# Shaping a minibinder against the fal1 helicase

The starting design is a 64-residue, three-helix minibinder that lays its first two helices against a mostly helical surface of its target, the ATP-binding domain of the ATP-dependent RNA helicase fal1 from Aspergillus oryzae.

Target sequence: IVQICKGRDTIAQAQSGTGKTATFSISILQVIDTVVRESQALVLSPTRELATQIQSVIMALGDYMNVQCHACIGGTNIGEDIRKLDYGQHVVSGTPGRVADMIRRRHLRTRHIKMLVLDEADELLNRGFREQIYDVYRYLPPATQVVVVSATLPYDVLDMTTKFMTDPVRV

Starting design: EETFLSLLAELLKAPAENGVLDTPENLKAFVKEFVELTKAAKKNGEMTLEEIREKMIKFAKKLR

Predicted complex (target, then binder):
């Protein structure tokens, strides 16, 4: 049950589940402009399964708006990622490594990104994605709103928030 | 548009916490029903927000 404050960096402590995903997905839909077919929100998650689930949720919620959302995940054909990103997506959900790769290859353009969501941030760090998350973050516009969703807030998660966030709201 | 998404967020809370919306199929059905009800309310002008809430609560109970 996550309410993302409009324009505020947010730390949300929440258990995994479709309800958590639906809530931050609504916040994503509130900030995108569907006329602009370039990525405007980026969700990073620790597994291909979660990234795919998030994409499905965003599509279910955003279908009436004609939202384009691609799941950019590792271990799949990179050519499909390239085709979808070159076509233009409003939202990208993915794992940090594949997302960072698509940004480096200039297939995922970051100039219109308004929001970055790190879902299951404690698990992201447990799986060793810290450097890849930093790599992604470095390409984002300075005004990008950062949302961290995590079941637990150990020191490494809190340390990451100090580097990415300004005066975050904790919910 | 903003009211639409805000109401959807409110209506999702209870069924999401109960686990009813854990499948993508149930989530899609829930959102589809909400969209159809809001279209009907807008066109006919006779359905209140409270009536939409009541119908969506009932609809969510039918989902498994």
């Amino acid at each position: 049950i996550v309410q993302i404050c409009k324009g505020r960096d947010t730390i949300a402590q929440a258990q995994s589940g479709t309800g958590k995903t639906a809530t931050f997905s609504i916040s994503i839909l509130q900030v995108i402009d569907t006329v602009v077919r370039e990525s405007q929100a980026l969700v990073l998650s620790p597994t291909r399964e979660l990234a795919t689930q998030i994409q499905s949720v965003i599509m279910a919620l955003g279908d009436y708006m004609n939202v384009q959302c691609h799941a950019c995940i590792g271990g799949t054909n990179i050519g499909e990622d390239i085709r979808k990103l070159d076509y233009g997506q409003h939202v990208v959900s993915g794992t940090p490594g594949r997302v960072a790769d698509m940004i480096r290859r200039r297939h995922l353009r970051t100039r219109h990104i308004k929001m970055l969501v790190l879902d299951e941030a404690d698990e992201l760090l447990n799986r060793g994605f810290r450097e890849q998350i930093y790599d992604v973050y470095r390409y984002l516009p300075p005004a990008t709103q950062v949302v961290v969703v995590s079941a637990t807030l150990p020191y490494d998660v809190l340390d990451m928030t100090t580097k990415f966030m300004t005066d975050p709201v904790r919910v | 548009e903003e009211t639409f998404l805000s109401l959807l967020a409110e209506l999702l809370k209870a069924p999401a916490e109960n686990g009813v919306l854990d499948t993508p199929e149930n989530l899609k059905a829930f959102v589809k029903e909400f969209v159809e009800l809001t279209k009907a309310a807008k066109k006919n002008g006779e359905m209140t927000l409270e009536e939409i809430r009541e119908k969506m609560i009932k609809f969510a109970k039918k989902l498994r």

From the binder's helix 1, Phe4 rests against the target's Tyr64, Leu5 against its Leu29 and Gln30, and Leu8, Ala9 and Leu12 against its Ile26. Helix 2 covers the target's Val57, Ala60, Leu61 and Tyr64, and the connecting loop makes a backbone hydrogen bond to target Thr18. All structures and binding effects described here are computed predictions, not measurements.

## 1. Glu2 and Lys28

The binder's Glu2 grazes target Lys6 and Gln30, while Lys28, in helix 2, lies against target Ala60. What happens with histidine in place of Glu2 and methionine in place of Lys28?

Predicted affinity is higher, and this variant becomes the best design so far. His2 has no lasting contact, but Met28 settles against target Ser56 and Val57. An uncharged chain may suit that largely nonpolar patch better, though neither substitution is tested alone.

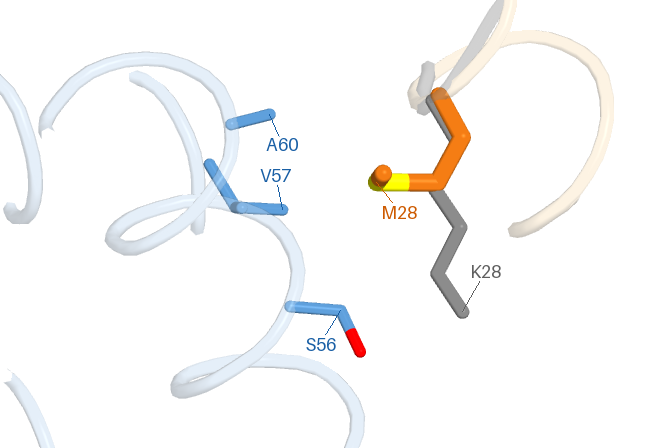
Methionine (orange) in place of Lys28 (gray) near target Ser56, Val57 and Ala60 (blue), with the old binder laid onto the new pose. These views use one predicted model apiece and draw its polar contacts as dashes; only those that persist from model to model count as bonds in the text.

## 2. Leu12

In helix 1, Leu12 now touches target Ala22. How does valine in place of Leu12 fare?

Predicted affinity is about the same, so leucine stays. Val12 meets target Ile26 instead, as does the binder's Ala9, and one nonpolar contact seems to compensate for another.

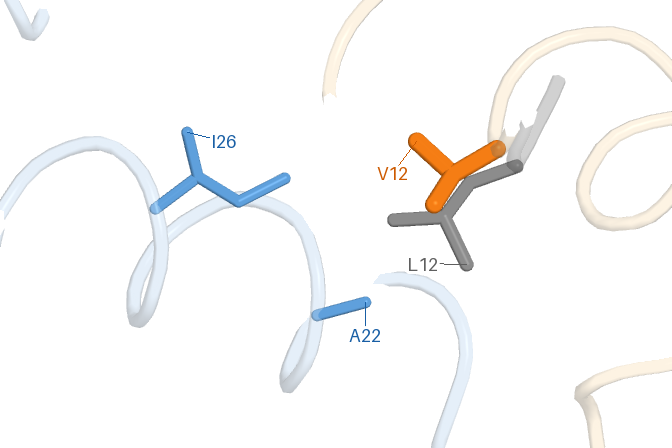
Valine in place of Leu12, beside target Ala22 and Ile26.

## 3. Leu8

Leu8 reaches from helix 1 to the target's Ile26 and Leu61. Does isoleucine in place of Leu8 make a difference?

It gives higher predicted affinity and is carried forward. Ile8 keeps both partners, while the binder's Glu1 and Thr23 gain backbone hydrogen bonds to target Tyr64 and Thr18, respectively. Binder Ala9 meets target Ile26, and binder Phe4 loses its contacts. Moving the side chain's branch point may reseat the helix more favorably.

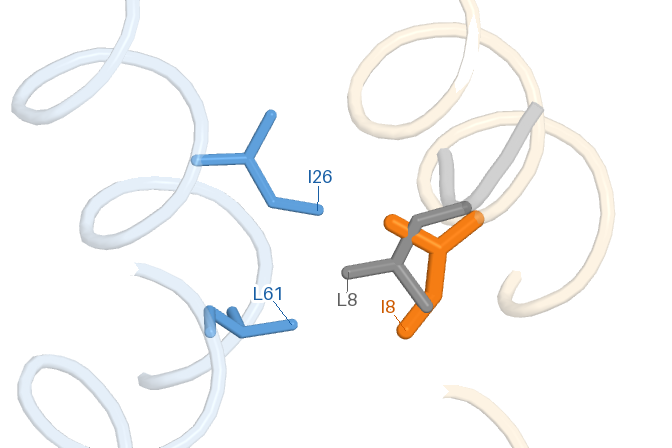
Isoleucine in place of Leu8, with target Ile26 and Leu61.

## 4. Leu5, Asp22 and Met28

The binder's Leu5 sits against target Leu29 and Gln30, its loop residue Asp22 skims target Gly17 and Thr18, and its Met28 covers target Ser56 and Val57. What follows from valine in place of Leu5, glutamine in place of Asp22 and phenylalanine in place of Met28?

Predicted affinity is far lower, and the variant is dropped. It cannot be placed reliably on the target, so contacts offer no explanation. Valine may be too short or phenylalanine too bulky, but the three effects cannot be separated.

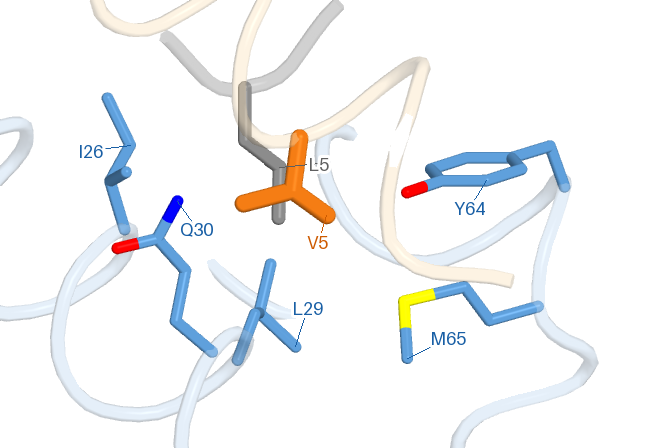
Valine in place of Leu5, with target Ile26, Leu29, Gln30, Tyr64 and Met65.

## 5. Lys58

Lys58, in the binder's helix 3, has no stable contact with the target. What does alanine in place of Lys58 do?

It leaves predicted affinity essentially unchanged and is not kept. Ala58 finds no partner either, which suggests that the position lies outside the interface.

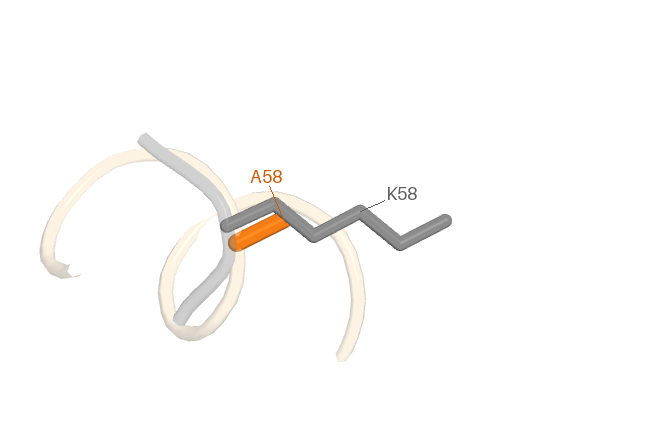
Alanine in place of Lys58, with no target residue near enough to draw.

## 6. Glu1

At the binder's tip, Glu1 leans on target Tyr64 and makes a backbone hydrogen bond to it. What is the effect of lysine in place of Glu1?

Predicted affinity holds steady, and glutamate remains. Lys1 no longer engages the target, so those contacts at the chain's end probably contribute little.

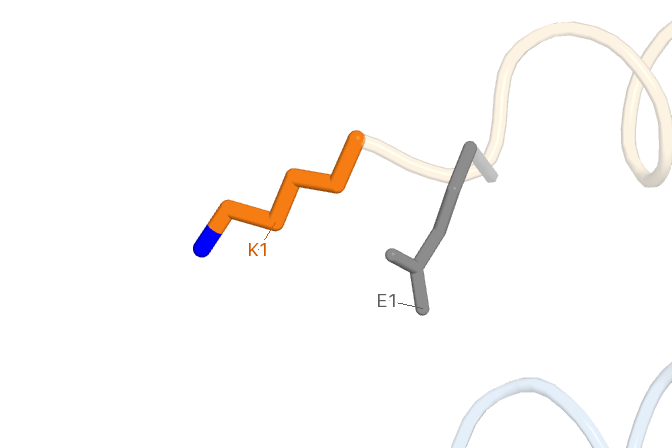
Lysine in place of Glu1, with the old binder laid onto the new pose and no target residue near enough to draw.

## 7. Glu1, Leu5 and Ala16

The binder's Glu1 touches target Tyr64, its Leu5 target Leu29 and Gln30, and its Ala16, further along helix 1, target Ile1. What comes of tyrosine in place of Glu1, tryptophan in place of Leu5 and valine in place of Ala16?

The variant has far lower predicted affinity and is set aside. No dependable bound arrangement emerges. Tryptophan might overfill the space that leucine occupies, although either other substitution could be responsible.

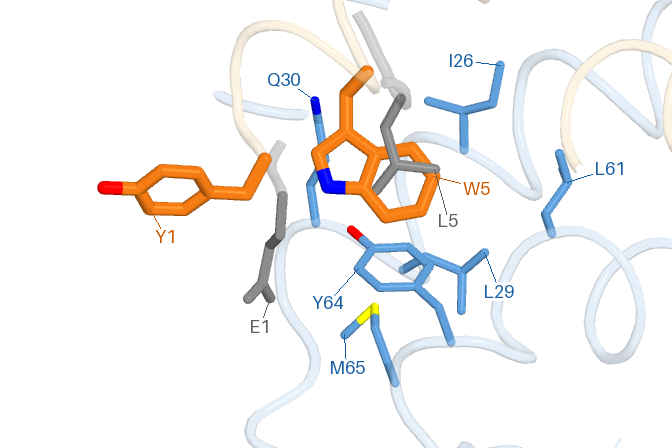
Tryptophan in place of Leu5 and tyrosine in place of Glu1, with target Ile26, Leu29, Gln30, Leu61, Tyr64 and Met65.

## 8. Glu1, Phe4 and Pro24

Binder Glu1 still touches target Tyr64, Phe4 in helix 1 has no regular partner, and Pro24 in helix 2 meets target Thr18 and Gln53. What about aspartate in place of Glu1, tyrosine in place of Phe4 and phenylalanine in place of Pro24?

With higher predicted affinity, this becomes the best design so far. Asp1 only brushes target Tyr64, Tyr4 stays unengaged, and Phe24 lies against target Gln53. Elsewhere, binder His2 gains a hydrogen bond to the backbone of target Gln30, and binder Lys39 a salt bridge with target Asp63. The benefit could come from these polar links or from the broad ring at position 24.

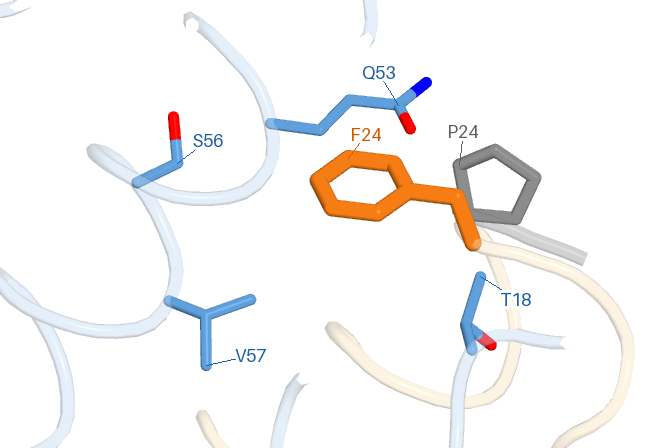
Phenylalanine in place of Pro24, near target Thr18, Gln53, Ser56 and Val57.

## 9. Val31

Val31, in helix 2, contacts target Leu61. How does the design respond to leucine in place of Val31?

There is little change in predicted affinity, and valine is retained. Leu31 spreads across target Val57, Ala60 and Leu61, but touching more residues apparently does not amount to a better fit.

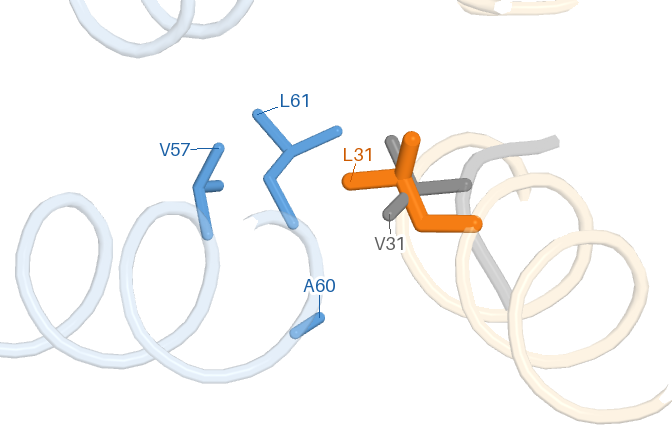
Leucine in place of Val31, with target Val57, Ala60 and Leu61.

## 10. Thr38

Thr38, further along helix 2, makes no persistent target contact. What results from valine in place of Thr38?

Predicted affinity is higher, so Val38 joins the best design so far. It rests against target Tyr64, as binder Tyr4 now does, while binder Leu5 and Val31 reach target Met65 and Ala60, respectively. Valine has a methyl where the similarly shaped threonine has a hydroxyl, probably making it a better neighbor for an aromatic ring.

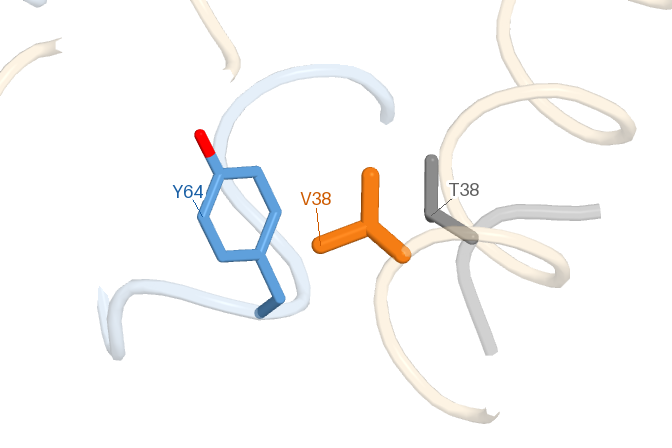
Valine in place of Thr38, beside target Tyr64.

## 11. Lys32 and Lys55

Lys32 in helix 2 grazes target Ala60, and Lys55 in helix 3 has no regular target partner. What happens with arginine in place of both Lys32 and Lys55?

The variant is about level in predicted affinity and is not adopted. Neither arginine holds a target contact, so keeping the positive charge while changing its shape seems to matter little here.

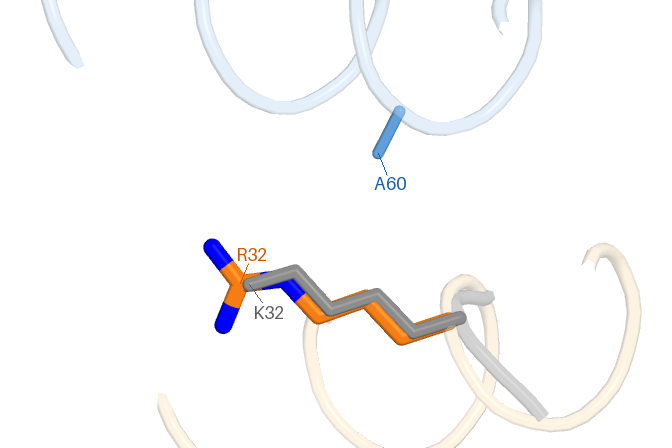
Arginine in place of Lys32, near target Ala60.

## 12. Lys32

The binder's Lys32 still lies just within reach of target Ala60. What does arginine in place of Lys32 do alone?

Again predicted affinity hardly moves, and lysine stays. Arg32 has no stable target partner. This argues against two opposing effects having cancelled in the previous variant.

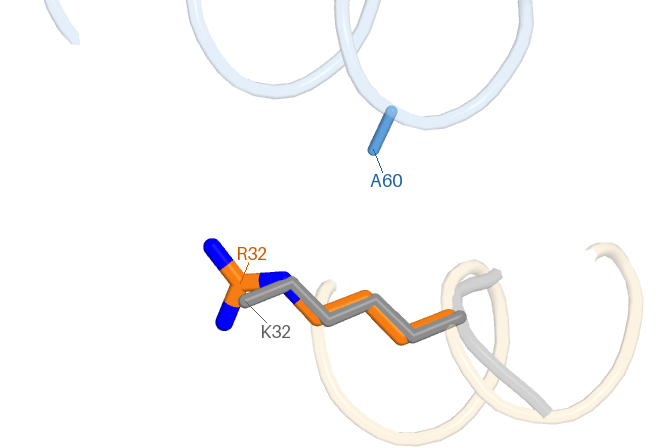
Arginine in place of Lys32, with target Ala60.

## 13. Phe24 and Met28

In helix 2, Phe24 meets target Gln53, and Met28 spans target Ser56, Val57 and Ala60. What if the starting residues return, with proline in place of Phe24 and lysine in place of Met28?

Predicted affinity is far lower, so Phe24 and Met28 remain. Pro24 touches target Thr18 instead, and Lys28 makes no lasting contact. Losing nonpolar cover over this target helix is a plausible cause, though each substitution's share is unknown.

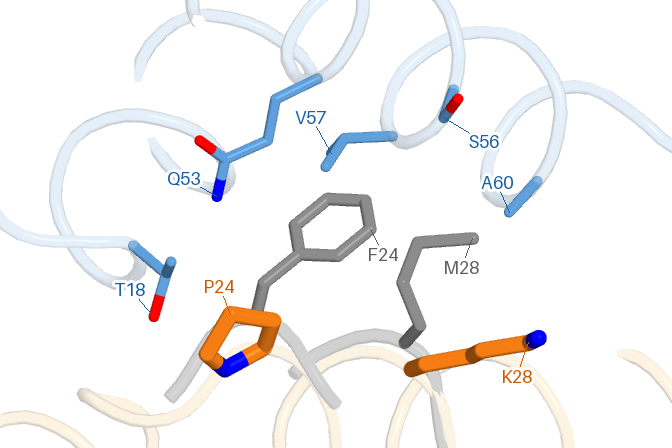
Proline in place of Phe24 and lysine in place of Met28, with target Thr18, Gln53, Ser56, Val57 and Ala60.

## 14. Leu5 and Asp22

The binder's Leu5 nestles among target Leu29, Gln30 and Met65, while its Asp22 skims target Gly17 and Thr18. How does asparagine in place of both Leu5 and Asp22 turn out?

It brings much lower predicted affinity and is discarded. Asn5 hydrogen-bonds to target Tyr64, Asn22 brushes target Thr18, and binder His2 loses its hold on target Gln30. The new hydrogen bond probably cannot replace leucine's nonpolar packing, but the loop substitution may also count.

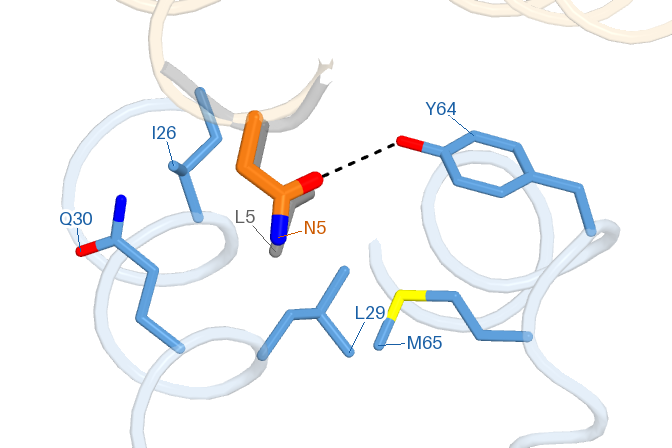
Asparagine in place of Leu5, with target Ile26, Leu29, Gln30, Tyr64 and Met65.

## 15. His2 and Leu27

Binder His2 lies against target Gln30 and hydrogen-bonds to its backbone, and Leu27 in helix 2 contacts target Thr18 and Ala22. What follows from isoleucine in place of His2 and tyrosine in place of Leu27?

Predicted affinity ends up far lower, and neither is kept. Ile2, whose side chain cannot hydrogen-bond, disengages. Tyr27 keeps leucine's partners and adds target Val57, while binder Leu12 loses target Ala22. The missing bond, crowding by tyrosine, or both may be responsible.

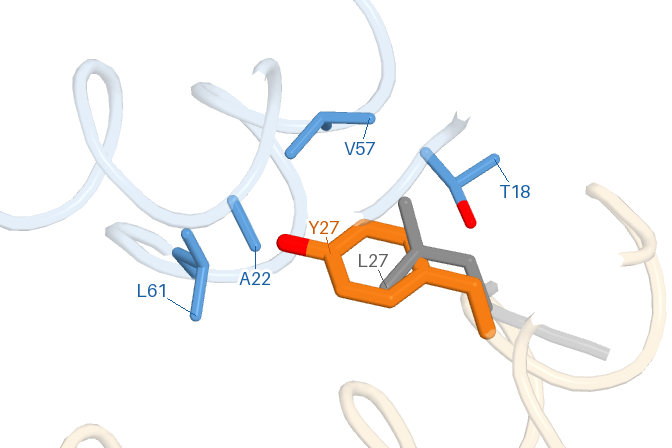
Tyrosine in place of Leu27, with target Thr18, Ala22, Val57 and Leu61.

## 16. Val31

The binder's Val31 now touches target Ala60 as well as Leu61. In this setting, what does leucine in place of Val31 do?

Predicted affinity is once more about the same, and valine stays. This time Leu31 only grazes target Val57 and Leu61. The position appears to accept either aliphatic residue.

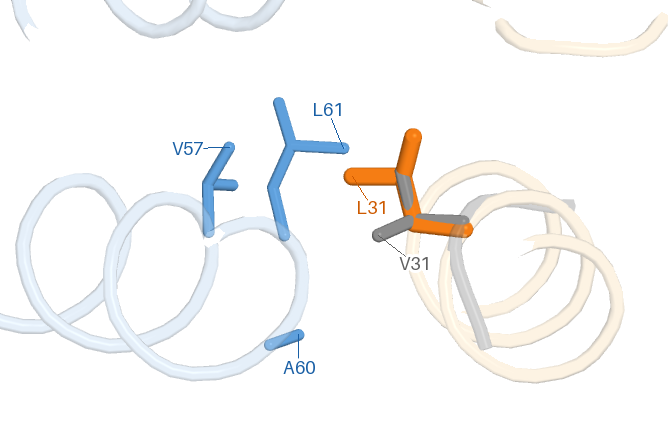
Leucine in place of Val31, near target Val57, Ala60 and Leu61.

## 17. Ala16

Ala16, in helix 1, rests against target Ile1. Does serine in place of Ala16 change anything?

Predicted affinity is similar, so alanine is retained. Ser16 keeps the same contact, suggesting that there is room for a small polar group but no reward for one.

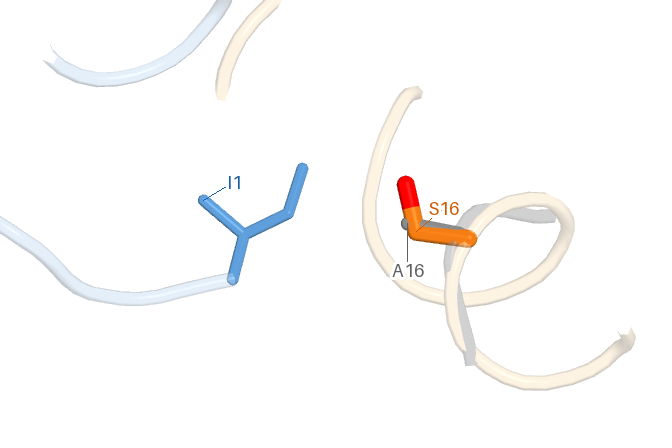
Serine in place of Ala16, beside target Ile1.

## 18. Leu12

Leu12 extends from helix 1 to target Ala22. What is the result of glutamine in place of Leu12?

The variant has lower predicted affinity and is not carried forward. Gln12 makes only glancing contact with the target's Ile1, Gly19, Ala22, Thr23 and Ile26, and binder His2 loses its hydrogen bond. Since valine is tolerated here, the likely problem is a polar amide in mostly nonpolar surroundings.

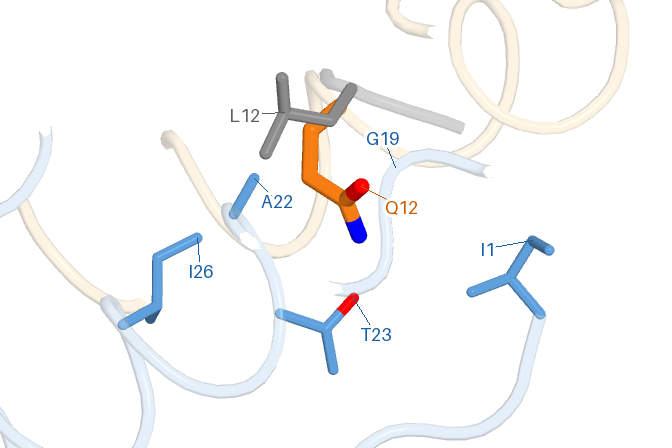
Glutamine in place of Leu12, with target Ile1, Gly19, Ala22, Thr23 and Ile26.

## What this target wants from a binder

The best design overall is variant 10: DHTYLSLIAELLKAPAENGVLDTFENLMAFVKEFVELVKAAKKNGEMTLEEIREKMIKFAKKLR

It differs from the start by Asp1, His2, Tyr4, Ile8, Phe24, Met28 and Val38. Its predicted affinity is far higher, and its interface is modelled with confidence.

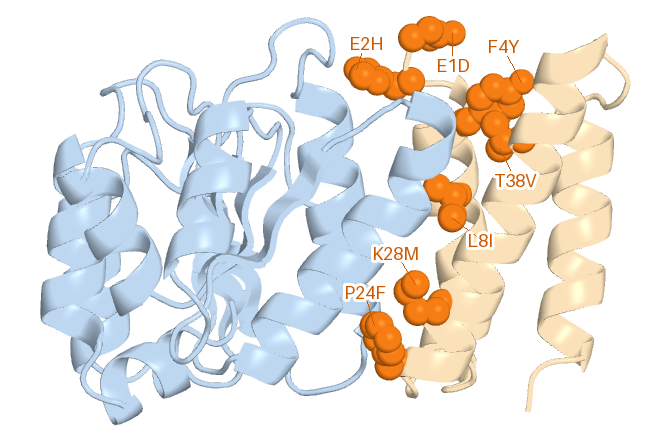
The final complex, with the target pale blue, the binder pale orange and the side chains that differ from the start as orange spheres.

The predictions favor a nonpolar face built from two binder helices. On helix 1, that means Leu5 against target Leu29, Gln30 and Met65, isoleucine at position 8 against target Ile26 and Leu61, and leucine or valine at position 12. On helix 2, it means Phe24 and Met28 over the target stretch from Gln53 to Ala60, Leu27 by target Thr18 and Ala22, valine or leucine at position 31, and Val38 against target Tyr64. Among the gains, only Ile8 and Val38 are isolated by single substitutions.

The favored design also has polar links flanking this face, from binder His2 to the backbone of target Gln30 and from binder Lys39 to target Asp63. Lysine at binder position 1, serine at 16, arginine at 32 and 55, and alanine at 58 make little difference.

The predictions disfavor glutamine at binder position 12, the joint return to Pro24 and Lys28, and Ile2 combined with Tyr27. Every variant that replaces Leu5 has far lower predicted affinity, though always alongside other substitutions, so keeping that leucine is the cautious choice.